# A minibinder for ATP synthase subunit delta

The target was ATP synthase subunit delta from unclassified Candidatus Aminicenantes.

Target sequence: MRNLLLVKRYSEGLVKALESRQEFSRVYQELQTFQKILQNYPQLDRLLVTPILSPNKRREIARSLFQLWPEISDKTKRFLLLLIENGRVDILPEILAYLPDIWNEEKGIVTFDVYSVIDLTSEEKKKLQEKLARLEGAPVDVRFHLDPGLIGGISVRKGNIIYDLSLQGCLQRLKESLIKG

Starting binder: DDDDDEEAEEDMEELMEILKELLESLIKNEKKSDGKEDGPLLKPLKKIVKIVKEALQDLEKRFRRRQ

Structure prediction before any mutation:
Amino acid sequence: MRNLLLVKRYSEGLVKALESRQEFSRVYQELQTFQKILQNYPQLDRLLVTPILSPNKRREIARSLFQLWPEISDKTKRFLLLLIENGRVDILPEILAYLPDIWNEEKGIVTFDVYSVIDLTSEEKKKLQEKLARLEGAPVDVRFHLDPGLIGGISVRKGNIIYDLSLQGCLQRLKESLIKG
Amino acid sequence: DDDDDEEAEEDMEELMEILKELLESLIKNEKKSDGKEDGPLLKPLKKIVKIVKEALQDLEKRFRRRQ
């Protein structure tokens, strides 16, 4: 069973320690790089979680790997060592999967994913982002995806909630509400 | 105790398997250095092999003292 509460707790702890979007991007990239090494060398992954090794030995292993990046940030090192101390390096892939959403949530940024049949121009993307921010009354982070199989042209997802903002979808739901009611 | 001996044996077998895989990765990293330079993981992997060997020695000493 995946422990989503634990993933969220570690991710929130990290995000609260980060002071800017630039620092978040740097730490996120450094964690991704570390995870790629563990994916390419599963034996290292096992060493960092095994209870057979003392926490000091697991930390020595991690510090040997940090030497690959002399400029790795202290916050990244501290976070990885915290995971290693608690035997939780195994959840790092899930942390990385959710961390951008956790960042936005903690900073009051509303996340939208926009799926469109055709590639939107930069002007169209900017106008949509401005409109969504105005409707939300909050800063927004809009991620654009091309989906040629989409019916109706555009689908907008707010966080984990899916809106069908196509004109046809909105009209159909209104039509259905009037018939029922 | 029989449970302690079995746990120690399983722990030693696990570390030996990990050590074998680390050594294979070390050899692989040497071959990536086609251009006369060591691969980037060669130095960290050598240190990690040493750490695992020390852990195996510690487990072996504890197992023998119980004998």
């Amino acid at each position: 069973m995946r422990n989503l509460l634990l993933v969220k707790r570690y991710s929130e702890g990290l995000v609260k320690a980060l002071e800017s979007r630039q620092e978040f991007s740097r730490v996120y990239q450094e964690l991704q790089t570390f995870q790629k090494i563990l994916q390419n060398y599963p034996q290292l992954d096992r060493l960092l979680v095994t209870p057979i090794l003392s926490p000091n030995k697991r930390r020595e292993i991690a510090r040997s790997l940090f030497q690959l990046w002399p400029e790795i940030s202290d916050k990244t090192k501290r976070f990885l060592l915290l995971l290693i101390e608690n035997g939780r390096v195994d959840i790092l892939p899930e942390i990385l999967a959710y961390l951008p959403d956790i960042w936005n949530e903690e900073k009051g940024i509303v996340t939208f994913d926009v799926y469109s049949v055709i590639d939107l121009t930069s002007e169209e993307k900017k106008k949509l982002q401005e409109k969504l921010a105005r409707l939300e009354g909050a800063p927004v982070d809009v991620r654009f995806h091309l989906d040629p199989g989409l019916i109706g042209g555009i689908s907008v997802r707010k966080g984990n909630i899916i809106y069908d903002l196509s004109l046809q979808g909105c009209l159909q739901r209104l039509k259905e509400s009037l018939i029922k009611g | 105790d029989d449970d302690d001996d079995e746990e120690a044996e399983e722990d030693m077998e696990e570390l030996m398997e990990i050590l074998k895989e680390l050594l294979e990765s070390l050899i692989k990293n040497e071959k990536k250095s086609d251009g006369k330079e060591d691969g980037p993981l060669l130095k960290p992997l050598k240190k990690i092999v040493k750490i695992v060997k020390e852990a195996l020695q510690d487990l072996e000493k504890r197992f023998r003292r119980r004998q």

All structures and outcomes described here were computed, and none was confirmed by experiment.

## Around the target's I52 loop

The first mutant, E14K, reversed the charge of a residue on binder helix 1 that lay against target I52. With this mutation, predicted binding stayed flat, and the starting design was kept. K14 still touched I52, and binder L15 picked up target L53. Glutamate and lysine both have a nonpolar stretch behind the charged tip, which was probably all that I52 used.

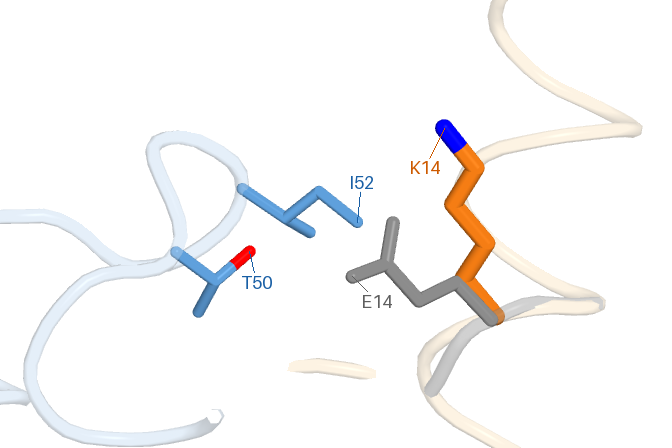
E14K beside target T50 and I52, with the old side chain in gray, the new one in orange and target residues in blue. Dashes in these pictures mark polar contacts in a single prediction; the description keeps to bonds found in a majority of the models.

In D11T+E17L+L45Y, the original D11 had rested on target I52, while E17 and L45 only grazed target R46 and L44, respectively. This mutant was dropped, with far worse predicted binding. It could not be placed reliably on the target. A bulky tyrosine may have crowded the interface, but the three mutations could not be judged separately.

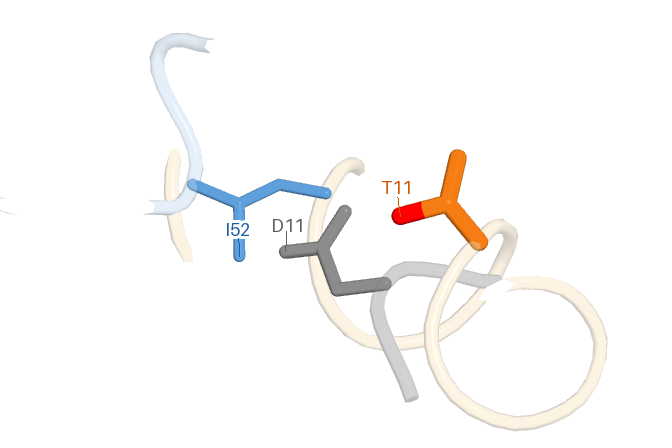
D11T near target I52, with the mutant laid onto the earlier design's pose.

## The target surface from Y41 to L47

L41F enlarged a leucine on binder helix 2 that sat against target Y41 and L68. Its effect on binding was evaluated, and the prediction was plainly unfavorable. F41 kept both partners and reached target I37, while binder L22 lost target L47. The rigid ring may have fitted less comfortably than leucine, although the contacts alone did not explain the decline.

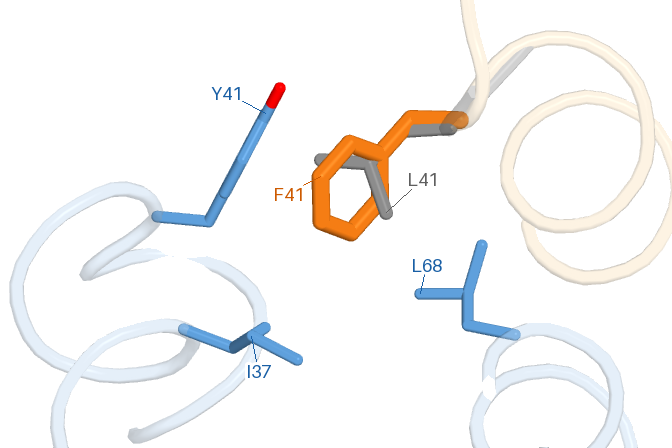
L41F among target I37, Y41 and L68.

L22Q put a polar amide in place of a helix 1 leucine that touched target Q43 and L47. All told, the mutant was predicted to bind far more weakly. No dependable binding arrangement emerged. Position 22 probably needed a hydrophobic side chain, since burying an amide costs its hydrogen bonds to water and the surroundings may have offered no replacement.

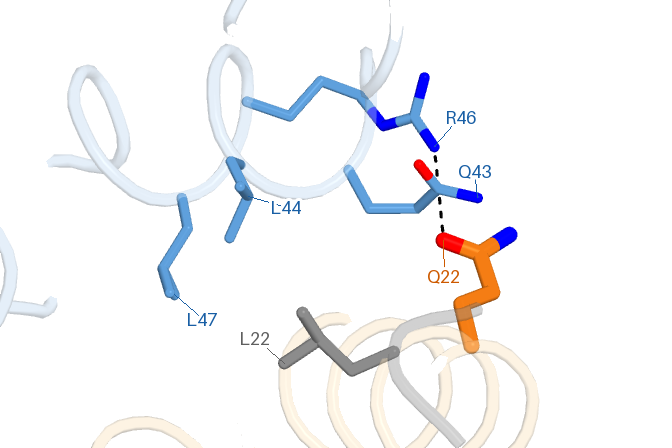
L22Q with target Q43, L44, R46 and L47.

E14V+I18D+E21Y changed a run of contacts along helix 1. E14 had touched target I52, I18 had lain on target R46 and L47, and E21 had met target Q43 and formed a salt bridge with R46. When these mutations were applied, predicted binding fell steeply. The mutant's position on the target was uncertain. Placing a charge beside L47 and removing the salt bridge were both plausible causes, though neither was isolated.

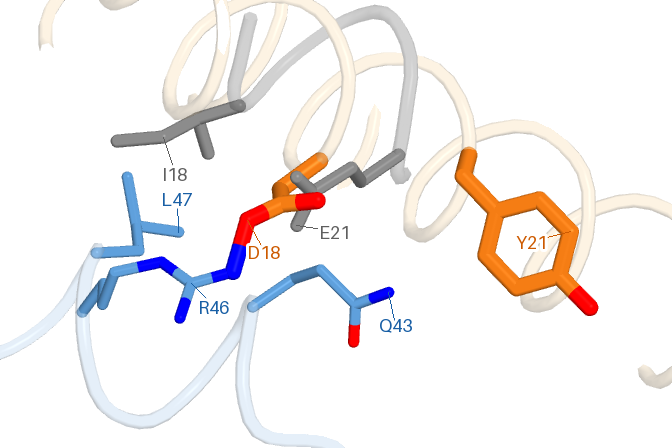
I18D and E21Y facing target Q43, R46 and L47.

E14F+L26I+N29I replaced E14, the neighbor of target I52, along with L26, which had no consistent target contact, and N29, which hydrogen-bonded to target Y41. This mutant was a keeper, plainly better in predicted binding, and became the best design so far.

F14 spread across target R46, T50 and I52. I26 stayed clear of the target, and I29 gave up the hydrogen bond and only brushed Y41. Binder I18 gained target Q43, while binder L22 lost target L47. An aromatic ring covering more of the loop than glutamate or lysine had was an appealing explanation, but F14 was never tested alone.

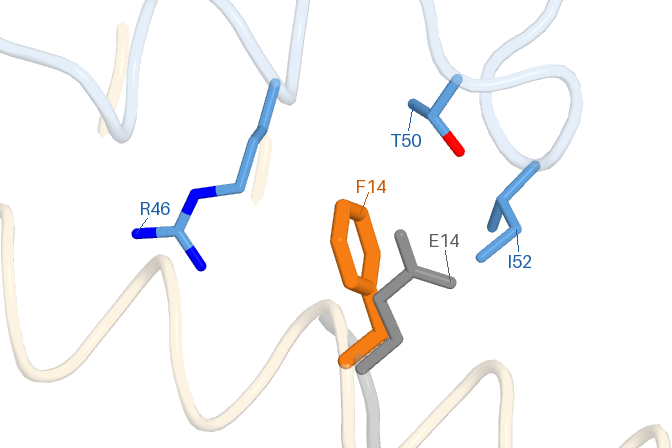
E14F beside target R46, T50 and I52.

I18W, made on this new background, put the largest side chain where isoleucine had nestled against target Q43, R46 and L47. The predicted effect on binding was strongly unfavorable. The mutant found no reliable seat on the target. Tryptophan was probably too large for this enclosed site. Together with the earlier mutant containing I18D, this suggested that position 18 needed to be both nonpolar and moderate in size.

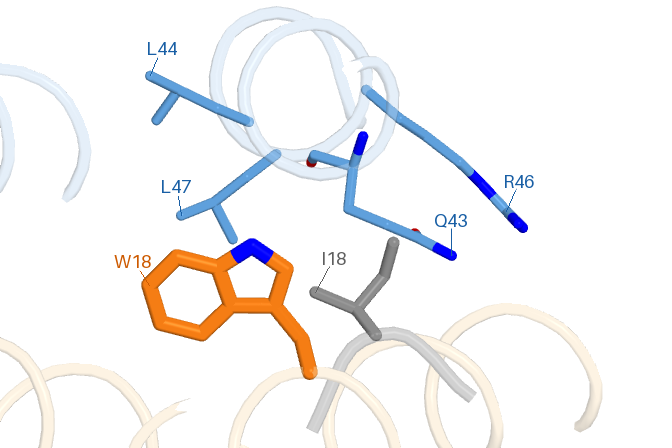
I18W with target Q43, L44, R46 and L47.

E21R+L41A+L45M involved both helices. E21 had touched target Q43 and paired with target R46, binder L41 had rested on target Y41 and L68, and binder L45 by now lay against target L44. Overall, the mutant was expected to bind much more weakly.

R21 kept Q43 but brought a positive charge close to R46, replacing attraction with likely repulsion. A41 lost Y41 and scarcely reached L68, while M45 lay against Y41 instead of L44. The charge reversal and the lost hydrophobic coverage could each have contributed.

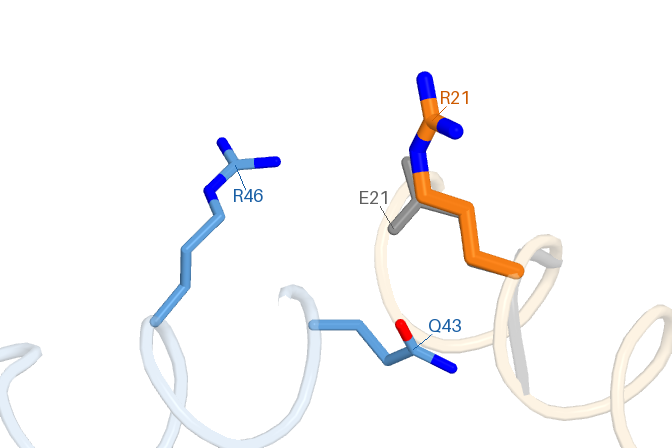
E21R next to target Q43 and R46.

## Along the two binder helices

A55R lengthened a helix 2 residue that had only just reached target L53. With arginine there, predicted binding held level, and the mutation was not carried forward. R55 leaned on L53 and hydrogen-bonded to the backbone of target I52, and binder E54 no longer sat near the like charge of target E60. These changes looked helpful, but the cost of immobilizing a flexible arginine and stripping away its water may have canceled them.

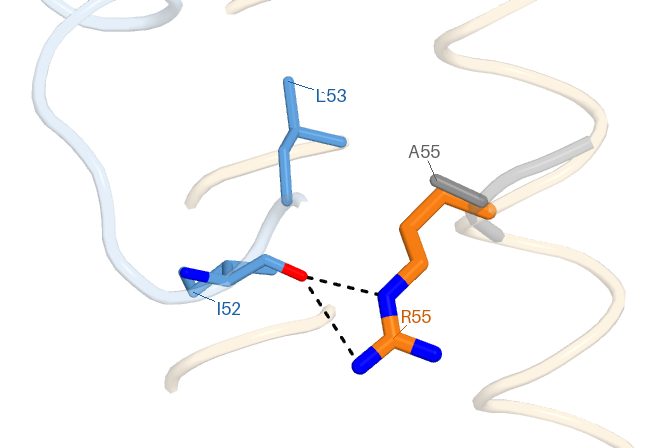
A55R beside target I52 and L53.

D11L+S25H+P44L altered widely separated sites. D11 had touched target I52, S25 had met target Y41 and hydrogen-bonded to target Q43, and binder P44 had sat against target S64 and L68. The mutant was discarded, with much poorer predicted binding. No trustworthy complex was obtained. Histidine may have been too large for the serine's place, or leucine too long for the proline's, but the cause remained unresolved.

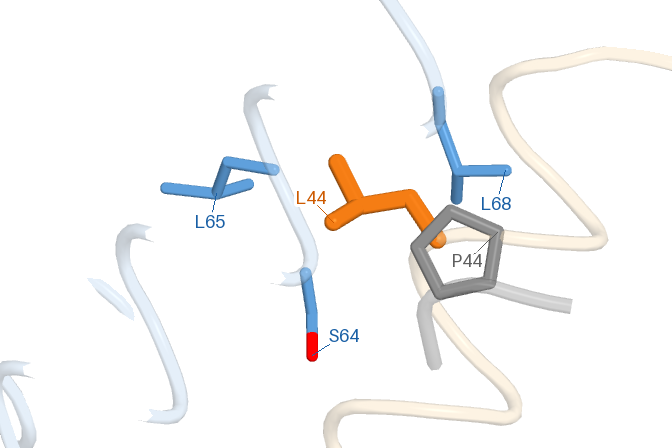
P44L with target S64, L65 and L68.

L22K+S25A+L41E changed L22, which now touched only target Q43, together with S25, the partner of target Y41 and Q43, and binder L41, which covered target Y41 and L68. The computed verdict on binding was strongly unfavorable. Where the mutant would sit was unclear. It had exchanged both leucines for charged residues and removed the serine hydroxyl. The result fitted the hydrophobic preference suggested by L22Q, without showing which mutation mattered most.

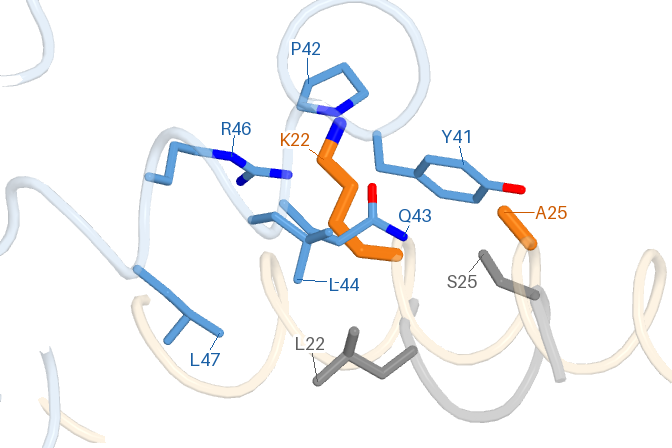
L22K and S25A near target Y41, P42, Q43, L44, R46 and L47, with the mutant laid onto the earlier design's pose.

P44V on its own replaced the helix 2 proline that lay against target S64 and L68. In sum, this mutant was predicted to bind plainly more strongly, and it became the best design so far.

V44 kept both partners and added target L65. Binder L15 gained target L53, while binder I48 lost target S64. Valine's compact branch probably filled the space beside the target leucines better, and unlike proline it offered a backbone NH for helical hydrogen bonding. The earlier mutant containing P44L had fared poorly, so either size mattered here or its other mutations were responsible.

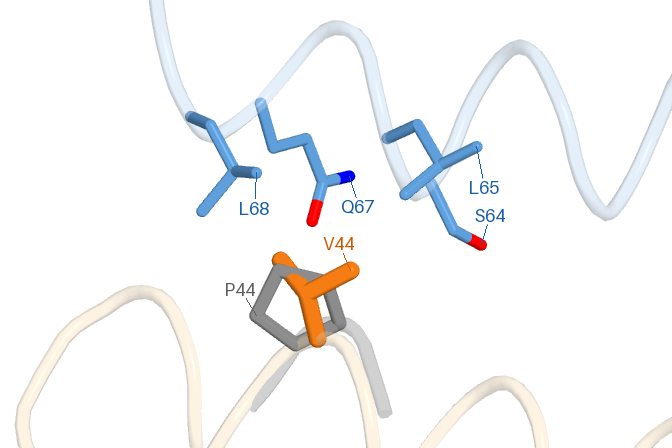
P44V among target S64, L65, Q67 and L68.

## The rim and the helix 2 face

E17Q removed the charge from a helix 1 residue with no lasting target contact. After this mutation, predicted binding was essentially unchanged, so it was left behind. Q17 also stayed away from the target, which probably explained the indifference. Binder L15 lost target L53, a contact that had appeared earlier with E14K without benefit.

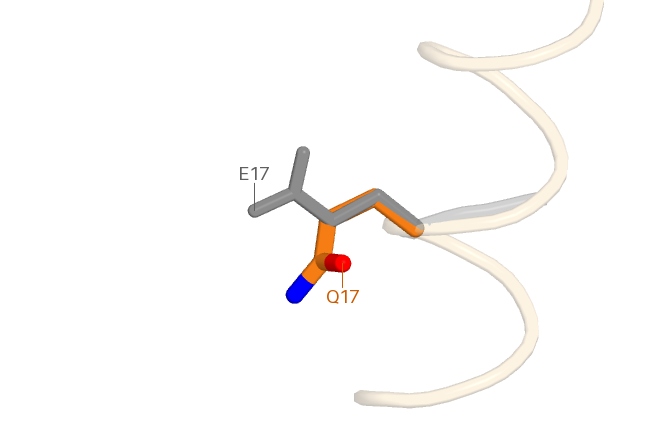
E17Q, with no target residue close enough to be drawn.

In M12I+L41I+D58E, the original M12 had made no regular target contact, binder L41 had lain on target Y41 and L68, and D58 had skimmed target K57. The mutant brought no predicted gain or loss in binding and was not adopted.

I12 remained out of contact, I41 kept both of leucine's partners, and the longer E58 formed a salt bridge with K57. Binder L45 also gained target Y41. Isoleucine seemed an acceptable match for leucine's size, and the salt bridge may have added little because water competes well for exposed charges.

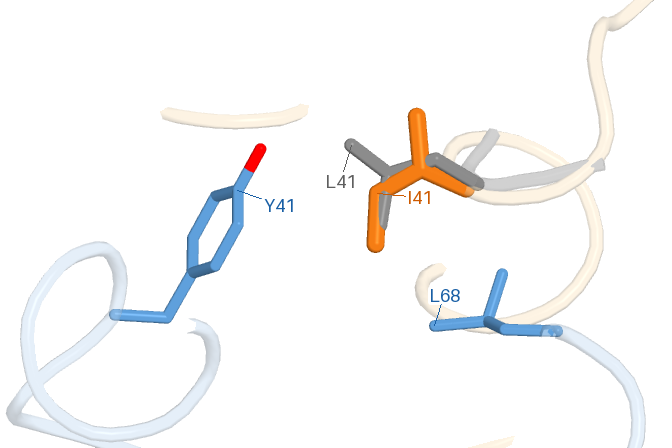
L41I against target Y41 and L68.

D2E+D3E+K61E changed residues near the two ends of the binder, none of which had held a contact with the target. The predicted effect on binding was neutral, and the best design so far stood. The new glutamates made no consistent contacts either. Binder E21 gained a hydrogen bond involving backbone with target Q43, and binder L15 lost target L53. The mutated sites were probably too remote for their length or charge to matter.

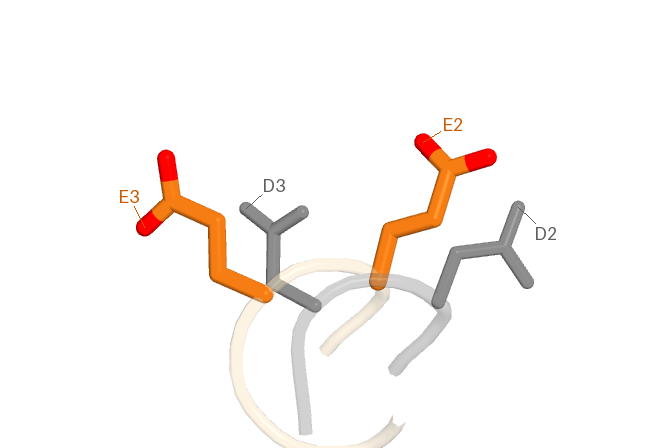
D2E and D3E, with no target residue near enough to be shown.

S25N+K47R+I48Y changed S25, which touched target Y41 and hydrogen-bonded to target Q43, binder K47, which hydrogen-bonded to target Q67, and I48, which sat among target L44, I61 and L65. Taken together, these mutations were predicted to weaken binding greatly.

N25 lost Y41 and the hydrogen bond, barely reaching Q43. R47 switched its hydrogen bond to target S64. Y48 kept L44 and I61, added S64 and hydrogen-bonded to the I61 backbone, but lost L65. Binder L15 again lost target L53. An oversized ring in an aliphatic site and the disrupted serine contacts were both likely contributors, though neither was tested alone.

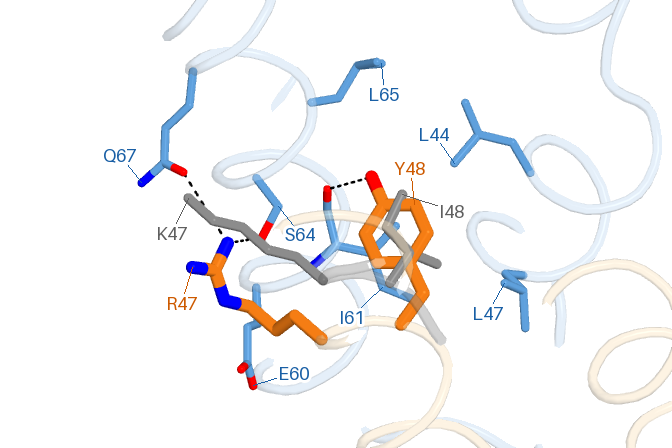
I48Y and K47R with target L44, L47, E60, I61, S64, L65 and Q67.

## The whole interface

The overall best design carried E14F+L26I+N29I+P44V. It was predicted to bind far better than the starting design, with a confidently modeled interface.

Final binder: DDDDDEEAEEDMEFLMEILKELLESIIKIEKKSDGKEDGPLLKVLKKIVKIVKEALQDLEKRFRRRQ

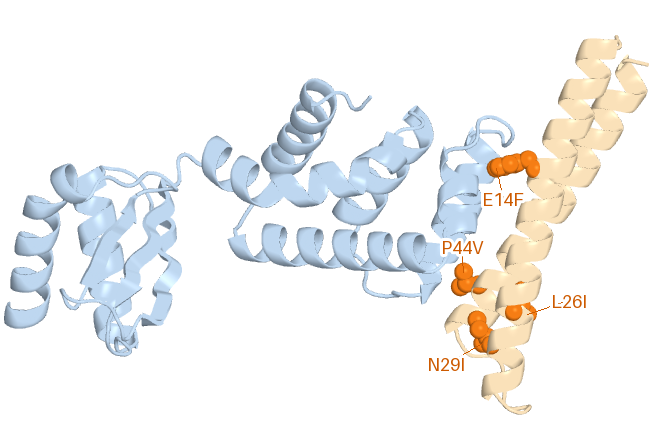
The final complex, with the target in pale blue, the binder in pale orange and side chains that differ from the start as orange spheres.

## What this target wants from a binder

The predictions favored moderately sized hydrophobic side chains at the center of the interface. On binder helix 1, these were I18 against target Q43, R46 and L47, and L22 against Q43. On helix 2, they were leucine or isoleucine at 41 against target Y41 and L68, V44 against target S64, L65 and L68, and I48 against target L44, I61 and L65. Binder I51 and V52 continued this face, untested. At target T50 and I52, binder F14 appeared suitable, though its benefit was seen only alongside other mutations.

The favored designs also kept an acidic binder E21 opposite target R46, a small hydroxyl at binder S25 for target Q43, and binder K47 for target Q67, although none of these was changed alone.

The predictions argued most directly against tryptophan at binder position 18, glutamine at 22 and phenylalanine at 41. Combined mutants also cautioned against charges at those positions, a positive charge at 21, alanine at 41 and larger side chains at 25 and 48. Extra polar contacts at the rim and changes away from the target brought no predicted gain.